The target is asparagine synthetase B from Flavobacteriales.

Target sequence: MNILNIKKITLLLLLMPLFIQAQNFSNLDKSPMDQAKYPTSNRITKKVAIITYSRPQLKGRSFNDIVPQNKVWRTGANEATQVRFFSDVEINQTIIPAGDYTIFTIIDKEEITFIINTATNIWGAYSYKSDNDALRFKVPINKVKKSLEALSIAFNEEKGLPSIHFGWENVRFKIPFKVL

Starting minibinder: EEELSEEALKELTENKQQHFKDLMEAVKNGKVTQSPSDAFREFFIDKDLSDKSLSEYYKYFLRYVKQ

Predicted complex (target, then binder):
Amino acid sequence: MNILNIKKITLLLLLMPLFIQAQNFSNLDKSPMDQAKYPTSNRITKKVAIITYSRPQLKGRSFNDIVPQNKVWRTGANEATQVRFFSDVEINQTIIPAGDYTIFTIIDKEEITFIINTATNIWGAYSYKSDNDALRFKVPINKVKKSLEALSIAFNEEKGLPSIHFGWENVRFKIPFKVL
Amino acid sequence: EEELSEEALKELTENKQQHFKDLMEAVKNGKVTQSPSDAFREFFIDKDLSDKSLSEYYKYFLRYVKQ
């Protein structure tokens, strides 16, 4: 081996760091992240609540085959569904102070256990701890004819009474609340 | 046997690959309340993977958490 071959090898080794990583950006997730806001008008900037969630899709499957039955579910995909309350609210006679919470649900055939939990920034439901529940109560499931391809959360008012509406496939439930 | 194929790896985002590693560690260390199969099913609720790749991930997952 001669001096020119050693210099070529040394030059190649010096160039290797030039391929050290640039910033990686993730591709779009198959369950897009979305928000529901109350009040719903875009012209109202002072919100009472914002729910942030990732929206899984049926893609030819059924709700009962996808969603864990009788087990705590993140109520979405990826990051567990988060709610920020900017005001104190009352849900099922329980006062929930303004702050950040995670929404978990337990789905049975005809009812949902709705859970507000104080742990935040959780991925999935596998680290769920019931000691952190601020609220837990049951509501009925309503089955409707119209199927929703993606998990959907929306706020609505009925006679001045707001509710959080949840839907996926033919399954619907709602959580009434009062702004305090 | 112990490796995910290039196709299976490319079907998940890098963020979701990292969260899958975190899930496997949590299950292996007894930090989850769900059974391993239930934890796996819920993690892939958004149908990220083809059936072939899902099978590869499940076999890999089971082997990892039993080590």
């Amino acid at each position: 081996m001669n001096i020119l071959n050693i210099k070529k090898i040394t030059l190649l080794l010096l160039l290797m760091p030039l391929f050290i990583q640039a910033q990686n950006f993730s591709n779009l997730d198959k369950s897009p992240m979305d928000q529901a806001k109350y009040p719903t008008s875009n012209r109202i900037t002072k919100k009472v609540a914002i729910i942030t969630y990732s929206r899984p899709q049926l893609k030819g499957r059924s709700f009962n085959d996808i969603v864990p039955q009788n087990k705590v579910w993140r109520t979405g995909a990826n990051e567990a569904t988060q709610v920020r309350f900017f005001s104190d609210v009352e849900i099922n006679q329980t006062i929930i102070p303004a702050g950040d919470y995670t929404i978990f649900t337990i789905i049975d055939k005809e009812e949902i256990t709705f859970i507000i939990n104080t742990a935040t920034n959780i991925w999935g439901a596998y680290s769920y701890k019931s000691d952190n529940d601020a609220l837990r109560f049951k509501v009925p499931i309503n089955k409707v004819k119209k199927s929703l391809e993606a998990l959907s959360i929306a706020f609505n008012e009925e006679k001045g009474l707001p509710s959080i509406h949840f839907g996926w496939e033919n399954v619907r439930f709602k959580i009434p609340f009062k702004v305090l | 046997e112990e490796e995910l194929s290039e196709e299976a790896l490319k079907e998940l985002t890098e963020n979701k690959q990292q969260h899958f590693k975190d899930l496997m560690e949590a299950v292996k260390n007894g930090k989850v309340t769900q059974s391993p199969s239930d934890a796996f099913r819920e993690f892939f609720i958004d149908k990220d993977l083809s059936d072939k790749s899902l099978s590869e991930y499940y076999k890999y997952f089971l082997r990892y958490v039993k080590q």

Every structure here, and every gain or loss in binding, is computed rather than measured.

## Step 1: A26G/E42Q/D46P

In terms of predicted binding, A26G/E42Q/D46P makes the binder inferior to the starting design, which remains the baseline. Neither can be placed reliably on the target, so contacts cannot explain the difference.

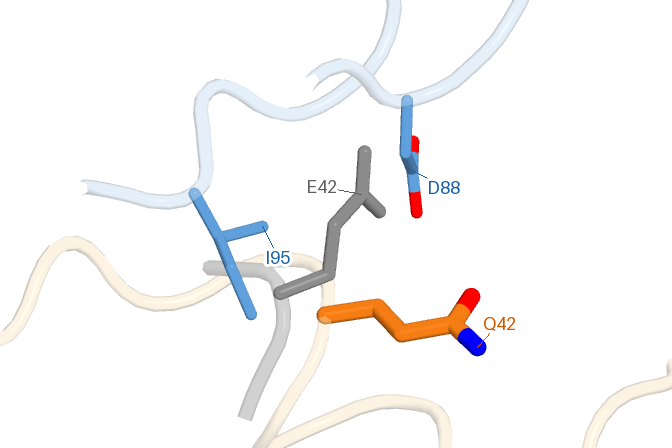
E42Q near target Asp88 and Ile95, with the old binder laid onto the new pose (old side chain gray, new orange, target residues blue). The close-ups each come from a single predicted structure, whose polar contacts are dashed; a bond that most other predictions lack is treated as absent in the text.

## Step 2: E25D/E42D/K47Q

E25D/E42D/K47Q is expected to leave the binder binding more tightly, and becomes the baseline. A well-defined pose emerges. In binder helix 3, Asp42 packs against target Tyr126 and hydrogen-bonds through its backbone to target Arg74. The binder's loop residue Gln47 offers its amide group for hydrogen bonding and pairs with target Asn78, while its Asp25, in helix 2, makes no lasting contact. The three share the credit.

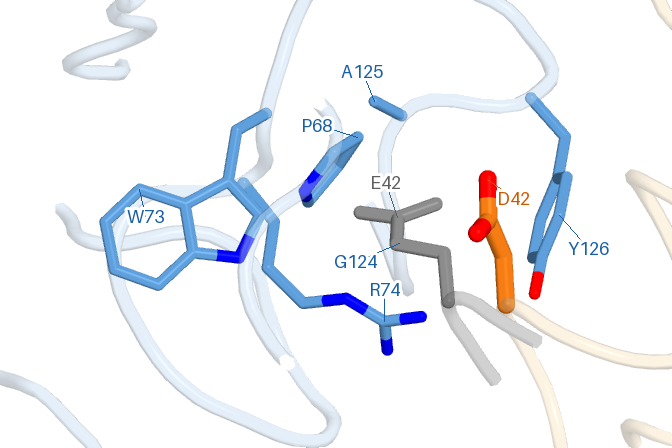
E42D beside target Arg74, Ala125 and Tyr126.

## Step 3: Q34K/D42S/I45L

What Q34K/D42S/I45L does to modelled binding is weaken it greatly, so the baseline stays. Previously, binder Gln34 grazed target Tyr126, binder Asp42 engaged target Arg74 and Tyr126, and binder Ile45 lay against target Ile66. Now the pose is uncertain, and no single substitution can be blamed.

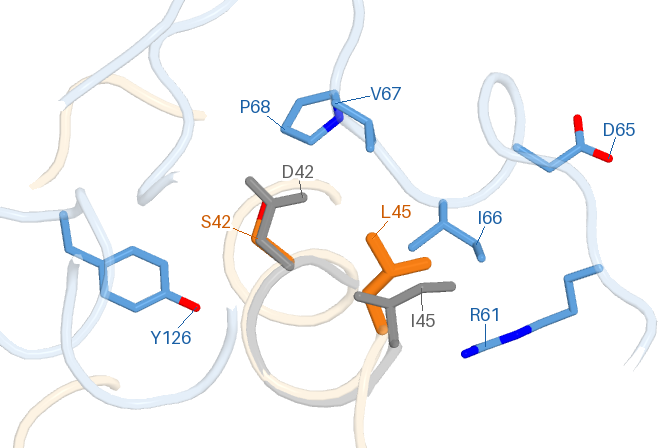
I45L and D42S, laid onto the earlier pose, near target Arg61, Ile66 and Tyr126.

## Step 4: Q34M

For predicted binding, Q34M makes the binder superior to the baseline, and it is kept. Where glutamine only brushed target Tyr126, this loop position now packs against both target Ala125 and Tyr126. Flexible, nonpolar methionine plausibly suits a methyl group and an aromatic ring better than an amide does. Binder Thr33 also gains hydrogen bonds to the target backbone at Tyr126 and Tyr128, and binder Asp42 gains a salt bridge to target Arg74, although binder Asp48 loses hold of target Lys30.

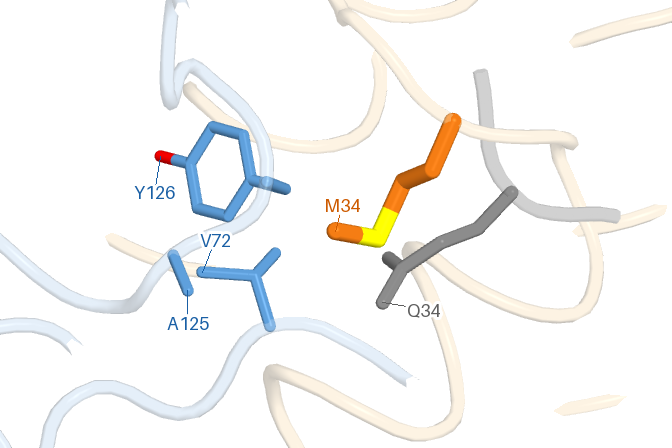
Q34M beside target Val72, Ala125 and Tyr126.

## Step 5: L23V/F43L

L23V/F43L is predicted to leave the binder binding far less tightly, and is dropped. Binder position 23, in helix 2, still meets target Tyr126, and position 43, in helix 3, still meets target Trp123, but smaller side chains may cover these rings less well. Binder Asp46 also loses its salt bridge to target Arg74 and approaches the like-charged target Asp29.

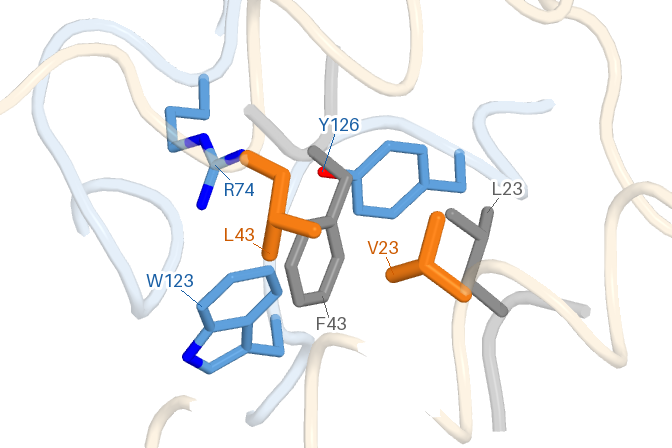
F43L and L23V with target Arg74, Trp123 and Tyr126.

## Step 6: H19Q

What H19Q does to computed binding is weaken it, so histidine stays. Both residues pack against target Trp123 from binder helix 2, leaving the loss unexplained by contacts. Perhaps histidine's ring fits the indole better.

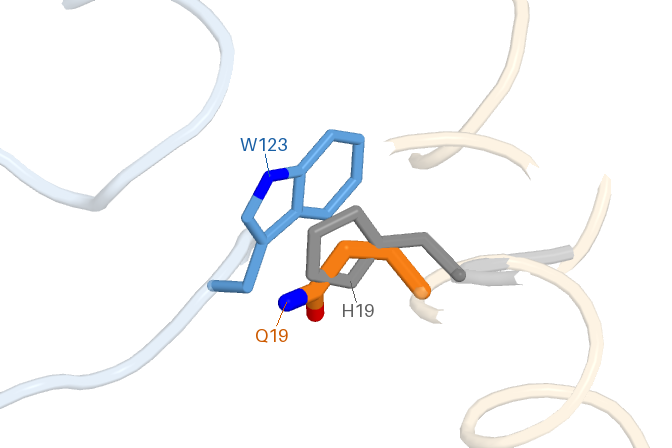
H19Q beside target Trp123.

## Step 7: D38H

In predicted binding, D38H makes the binder far inferior to the baseline, and it is discarded. Binder Asp38, in helix 3, forms a salt bridge with target Lys71. Histidine keeps the packing but lacks the negative charge, a likely cause of the decline. Binder Thr33 and Asp42 also lose hydrogen bonds to the backbone of target Tyr126.

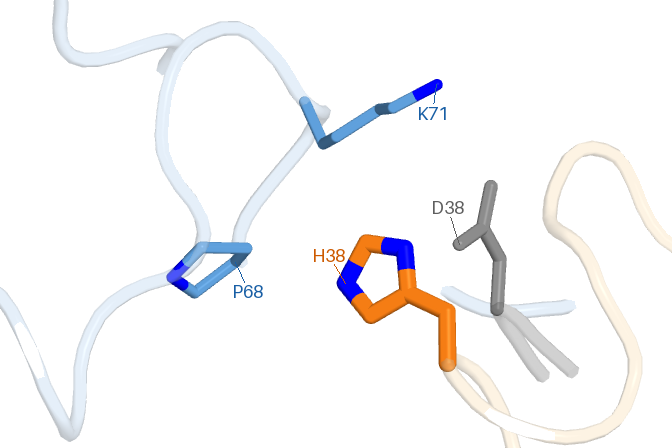
D38H beside target Pro68 and Lys71.

## Step 8: V32L/F43Y

V32L/F43Y is expected to leave the binder holding less tightly, so the baseline stands. Binder loop position 32 still rests on target Tyr126, and position 43 on target Trp123. The cost may lie elsewhere: despite some new contacts, binder Asp46 loses its links to target Arg74 and Asn78, and binder Asp42 its hydrogen bond to target Tyr126.

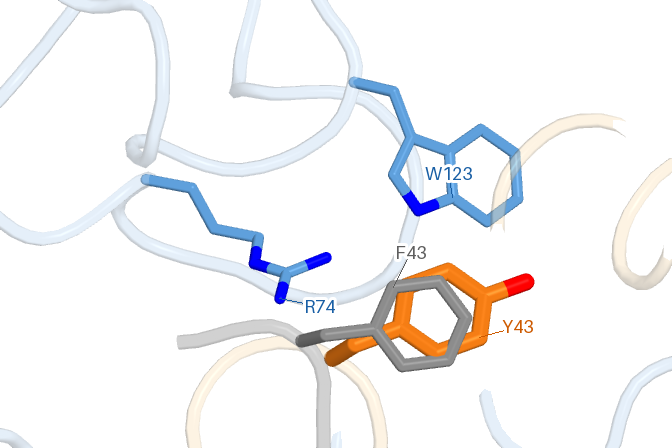
F43Y beside target Arg74 and Trp123.

## Step 9: K16W/V32Y/D46W

The modelled effect of K16W/V32Y/D46W is to weaken binding sharply, and it is set aside. In the baseline, binder Lys16 and Asp46 form salt bridges with target Asp29 and Arg74 respectively, and binder Val32 meets target Tyr126. With three bulky aromatics, no dependable pose remains. Lost charge pairing and crowding are both possible causes.

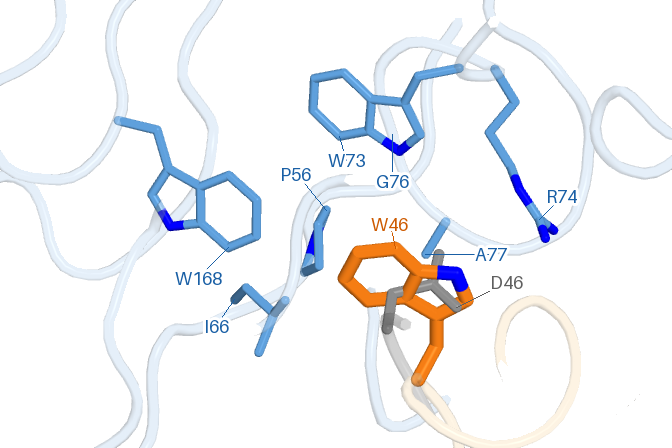
D46W near target Pro56, Arg74 and Ala77.

## Step 10: L23A/D42E/F43E

For computed binding, L23A/D42E/F43E makes the binder much poorer than the baseline, which is retained. The pose again becomes unreliable. Binder Leu23 had covered target Tyr126, binder Asp42 had paired with target Arg74, and binder Phe43 had covered target Trp123. Shrinking one hydrophobic side chain and charging another could undermine the packing, but the effects cannot be separated.

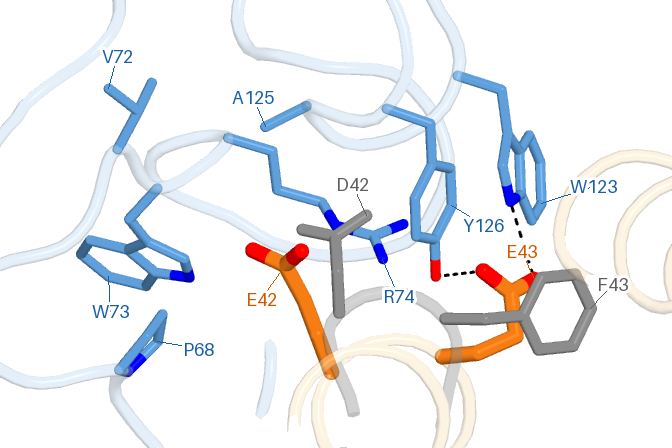
D42E and F43E near target Arg74, Trp123 and Tyr126.

## Step 11: V32A/I45V

V32A/I45V is predicted to leave the binder binding more tightly, and both substitutions carry forward. In helix 3, binder Val45 preserves the packing against target Ile66 and adds a hydrogen bond from its backbone to target Arg61. Binder Ala32 largely withdraws from target Tyr126, while binder Ala26 moves into contact with it, and binder His19 gains a hydrogen bond to target Trp123. Smaller side chains may let the binder settle differently, offsetting polar contacts lost by its Asp42 and Asp46.

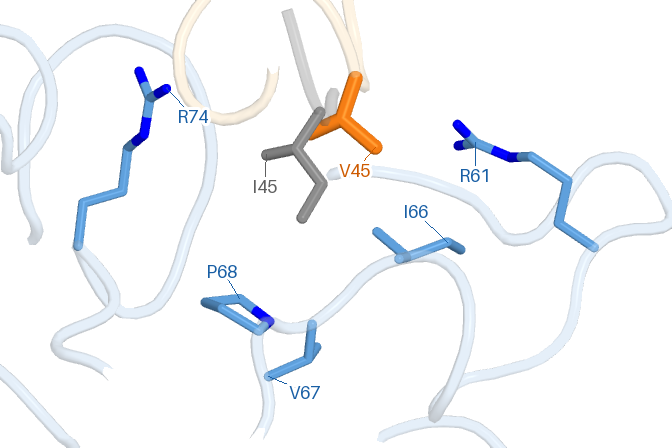
I45V beside target Arg61 and Ile66.

## Step 12: A26P/F43Y/D48E

What A26P/F43Y/D48E does to predicted binding is weaken it greatly, so it is rejected. Binder position 26 loses contact with target Tyr126, and proline, lacking a backbone NH, may distort helix 2. Binder Tyr43 still meets target Trp123. In the binder's loop, Glu48 keeps the salt bridge to target Lys59 but loses the one to target Lys30.

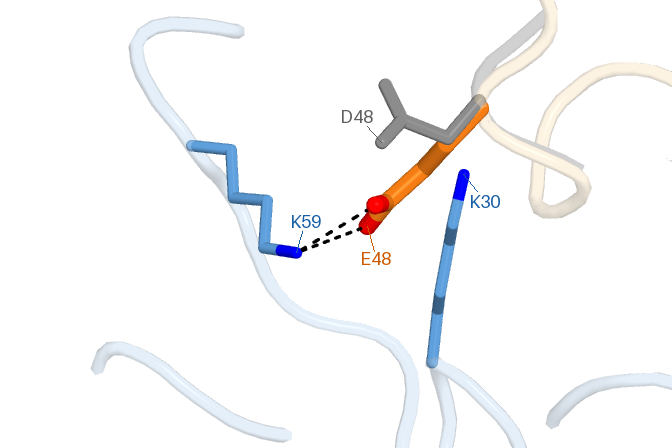
D48E beside target Lys30 and Lys59.

## Step 13: K16S/H19Y/M34L

In modelled binding, K16S/H19Y/M34L makes the binder far inferior, and the baseline is unchanged. Binder Ser16 cannot replace lysine's salt bridge to target Asp29. Binder Tyr19 packs against target Trp123 without histidine's hydrogen bond, while binder Leu34 keeps methionine's partners. The missing polar contacts are plausible causes, though neither is isolated.

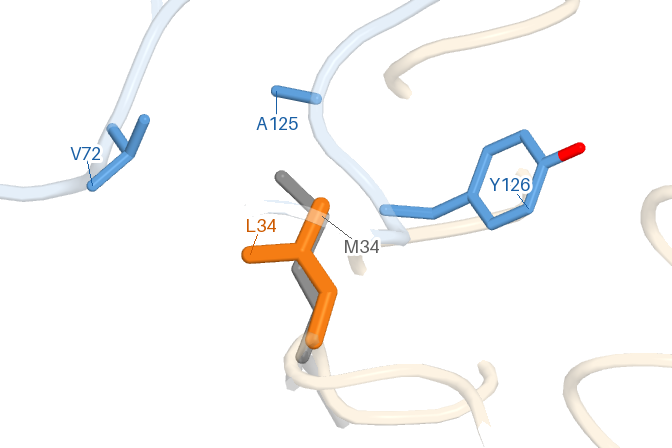
M34L beside target Val72, Ala125 and Tyr126.

## Step 14: K31R/D42E/L49V

K31R/D42E/L49V is computed to leave the binder binding more tightly, giving a new baseline. Binder Glu42 trades the salt bridge with target Arg74 for packing against it and target Gly124, and adds a hydrogen bond to the backbone of target Tyr126. Its extra methylene may supply the reach. Binder Arg31 only skims target Tyr126, and binder Val49, like leucine, has no stable partner. Glutamate is thus the likeliest contributor, but its presence in the starting design and step 10 suggests that context matters.

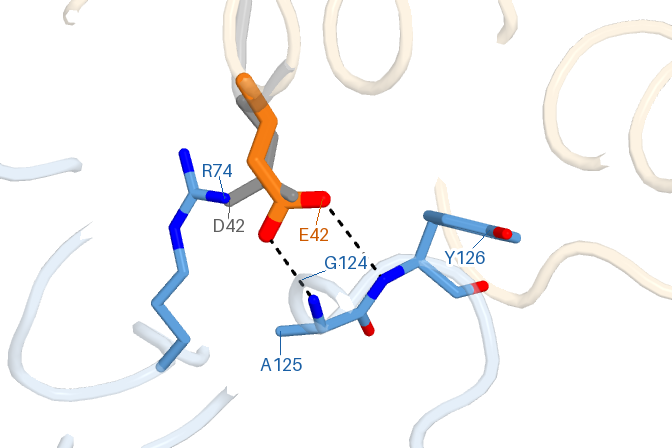
D42E beside target Arg74, Gly124, Ala125 and Tyr126.

## Step 15: A32W/T33G/D48Y

What A32W/T33G/D48Y does to expected binding is weaken it severely, and it is not kept. Binder Gly33 loses all of threonine's hydrogen bonds to the target backbone at Tyr126 and Tyr128, perhaps by also making the loop too flexible. Binder Tyr48 hydrogen-bonds to the backbone of target Gln57 but forfeits the salt bridge with target Lys30. New packing of binder Trp32 against target Tyr126 apparently cannot compensate.

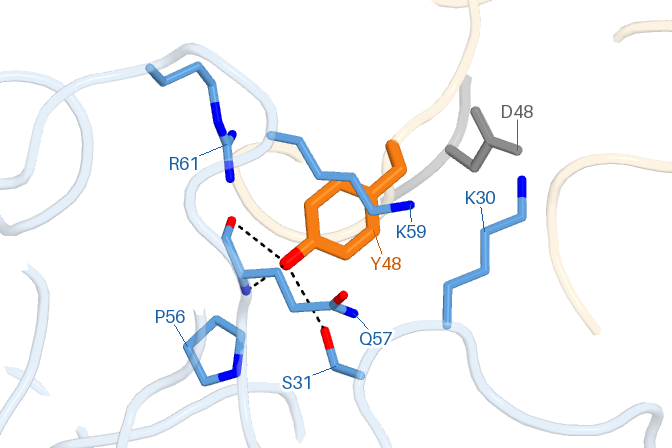
D48Y near target Lys30, Gln57 and Lys59.

## What the target wants

The best design comes from step 14 and is predicted to bind far better than the start, from which it differs by E25D/K31R/V32A/Q34M/I45V/K47Q/L49V.

Final sequence: EEELSEEALKELTENKQQHFKDLMDAVKNGRATMSPSDAFREFFVDQDVSDKSLSEYYKYFLRYVKQ

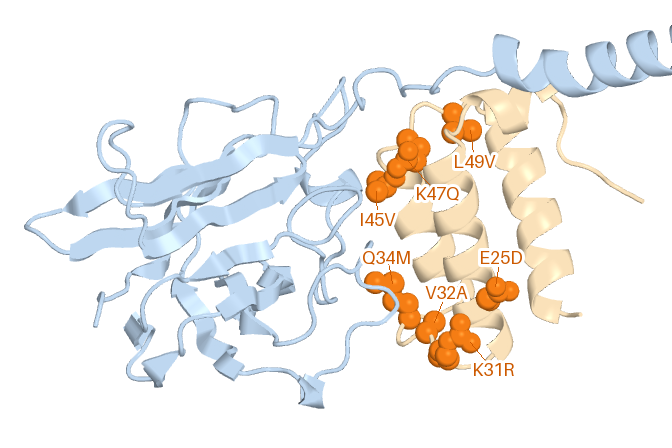
The final complex, with the target pale blue, the binder pale orange and side chains that differ from the start as orange spheres.

The predictions favor a binder that covers the target's aromatic loop: binder His19 and Phe43 against target Trp123, and the nonpolar binder Leu23, Ala26 and Met34 around target Tyr126. They also favor hydrogen bonds to that loop's backbone from binder Thr33 and an acidic residue at binder position 42.

Around this core, the favored design sets its compact Val45 against target Ile66 and its polar Gln47 against target Asn78. Charges are complementary, with binder Lys16, Asp38, Asp46 and Asp48 facing target Asp29, Lys71, Arg61 and Lys30 respectively.

Single substitutions give the clearest support to binder Met34, His19 and Asp38. With less certainty, the combined substitutions argue against shrinking binder Leu23, replacing its Phe43, putting proline at its position 26 or glycine at 33, and exchanging its salt-bridging residues for neutral ones.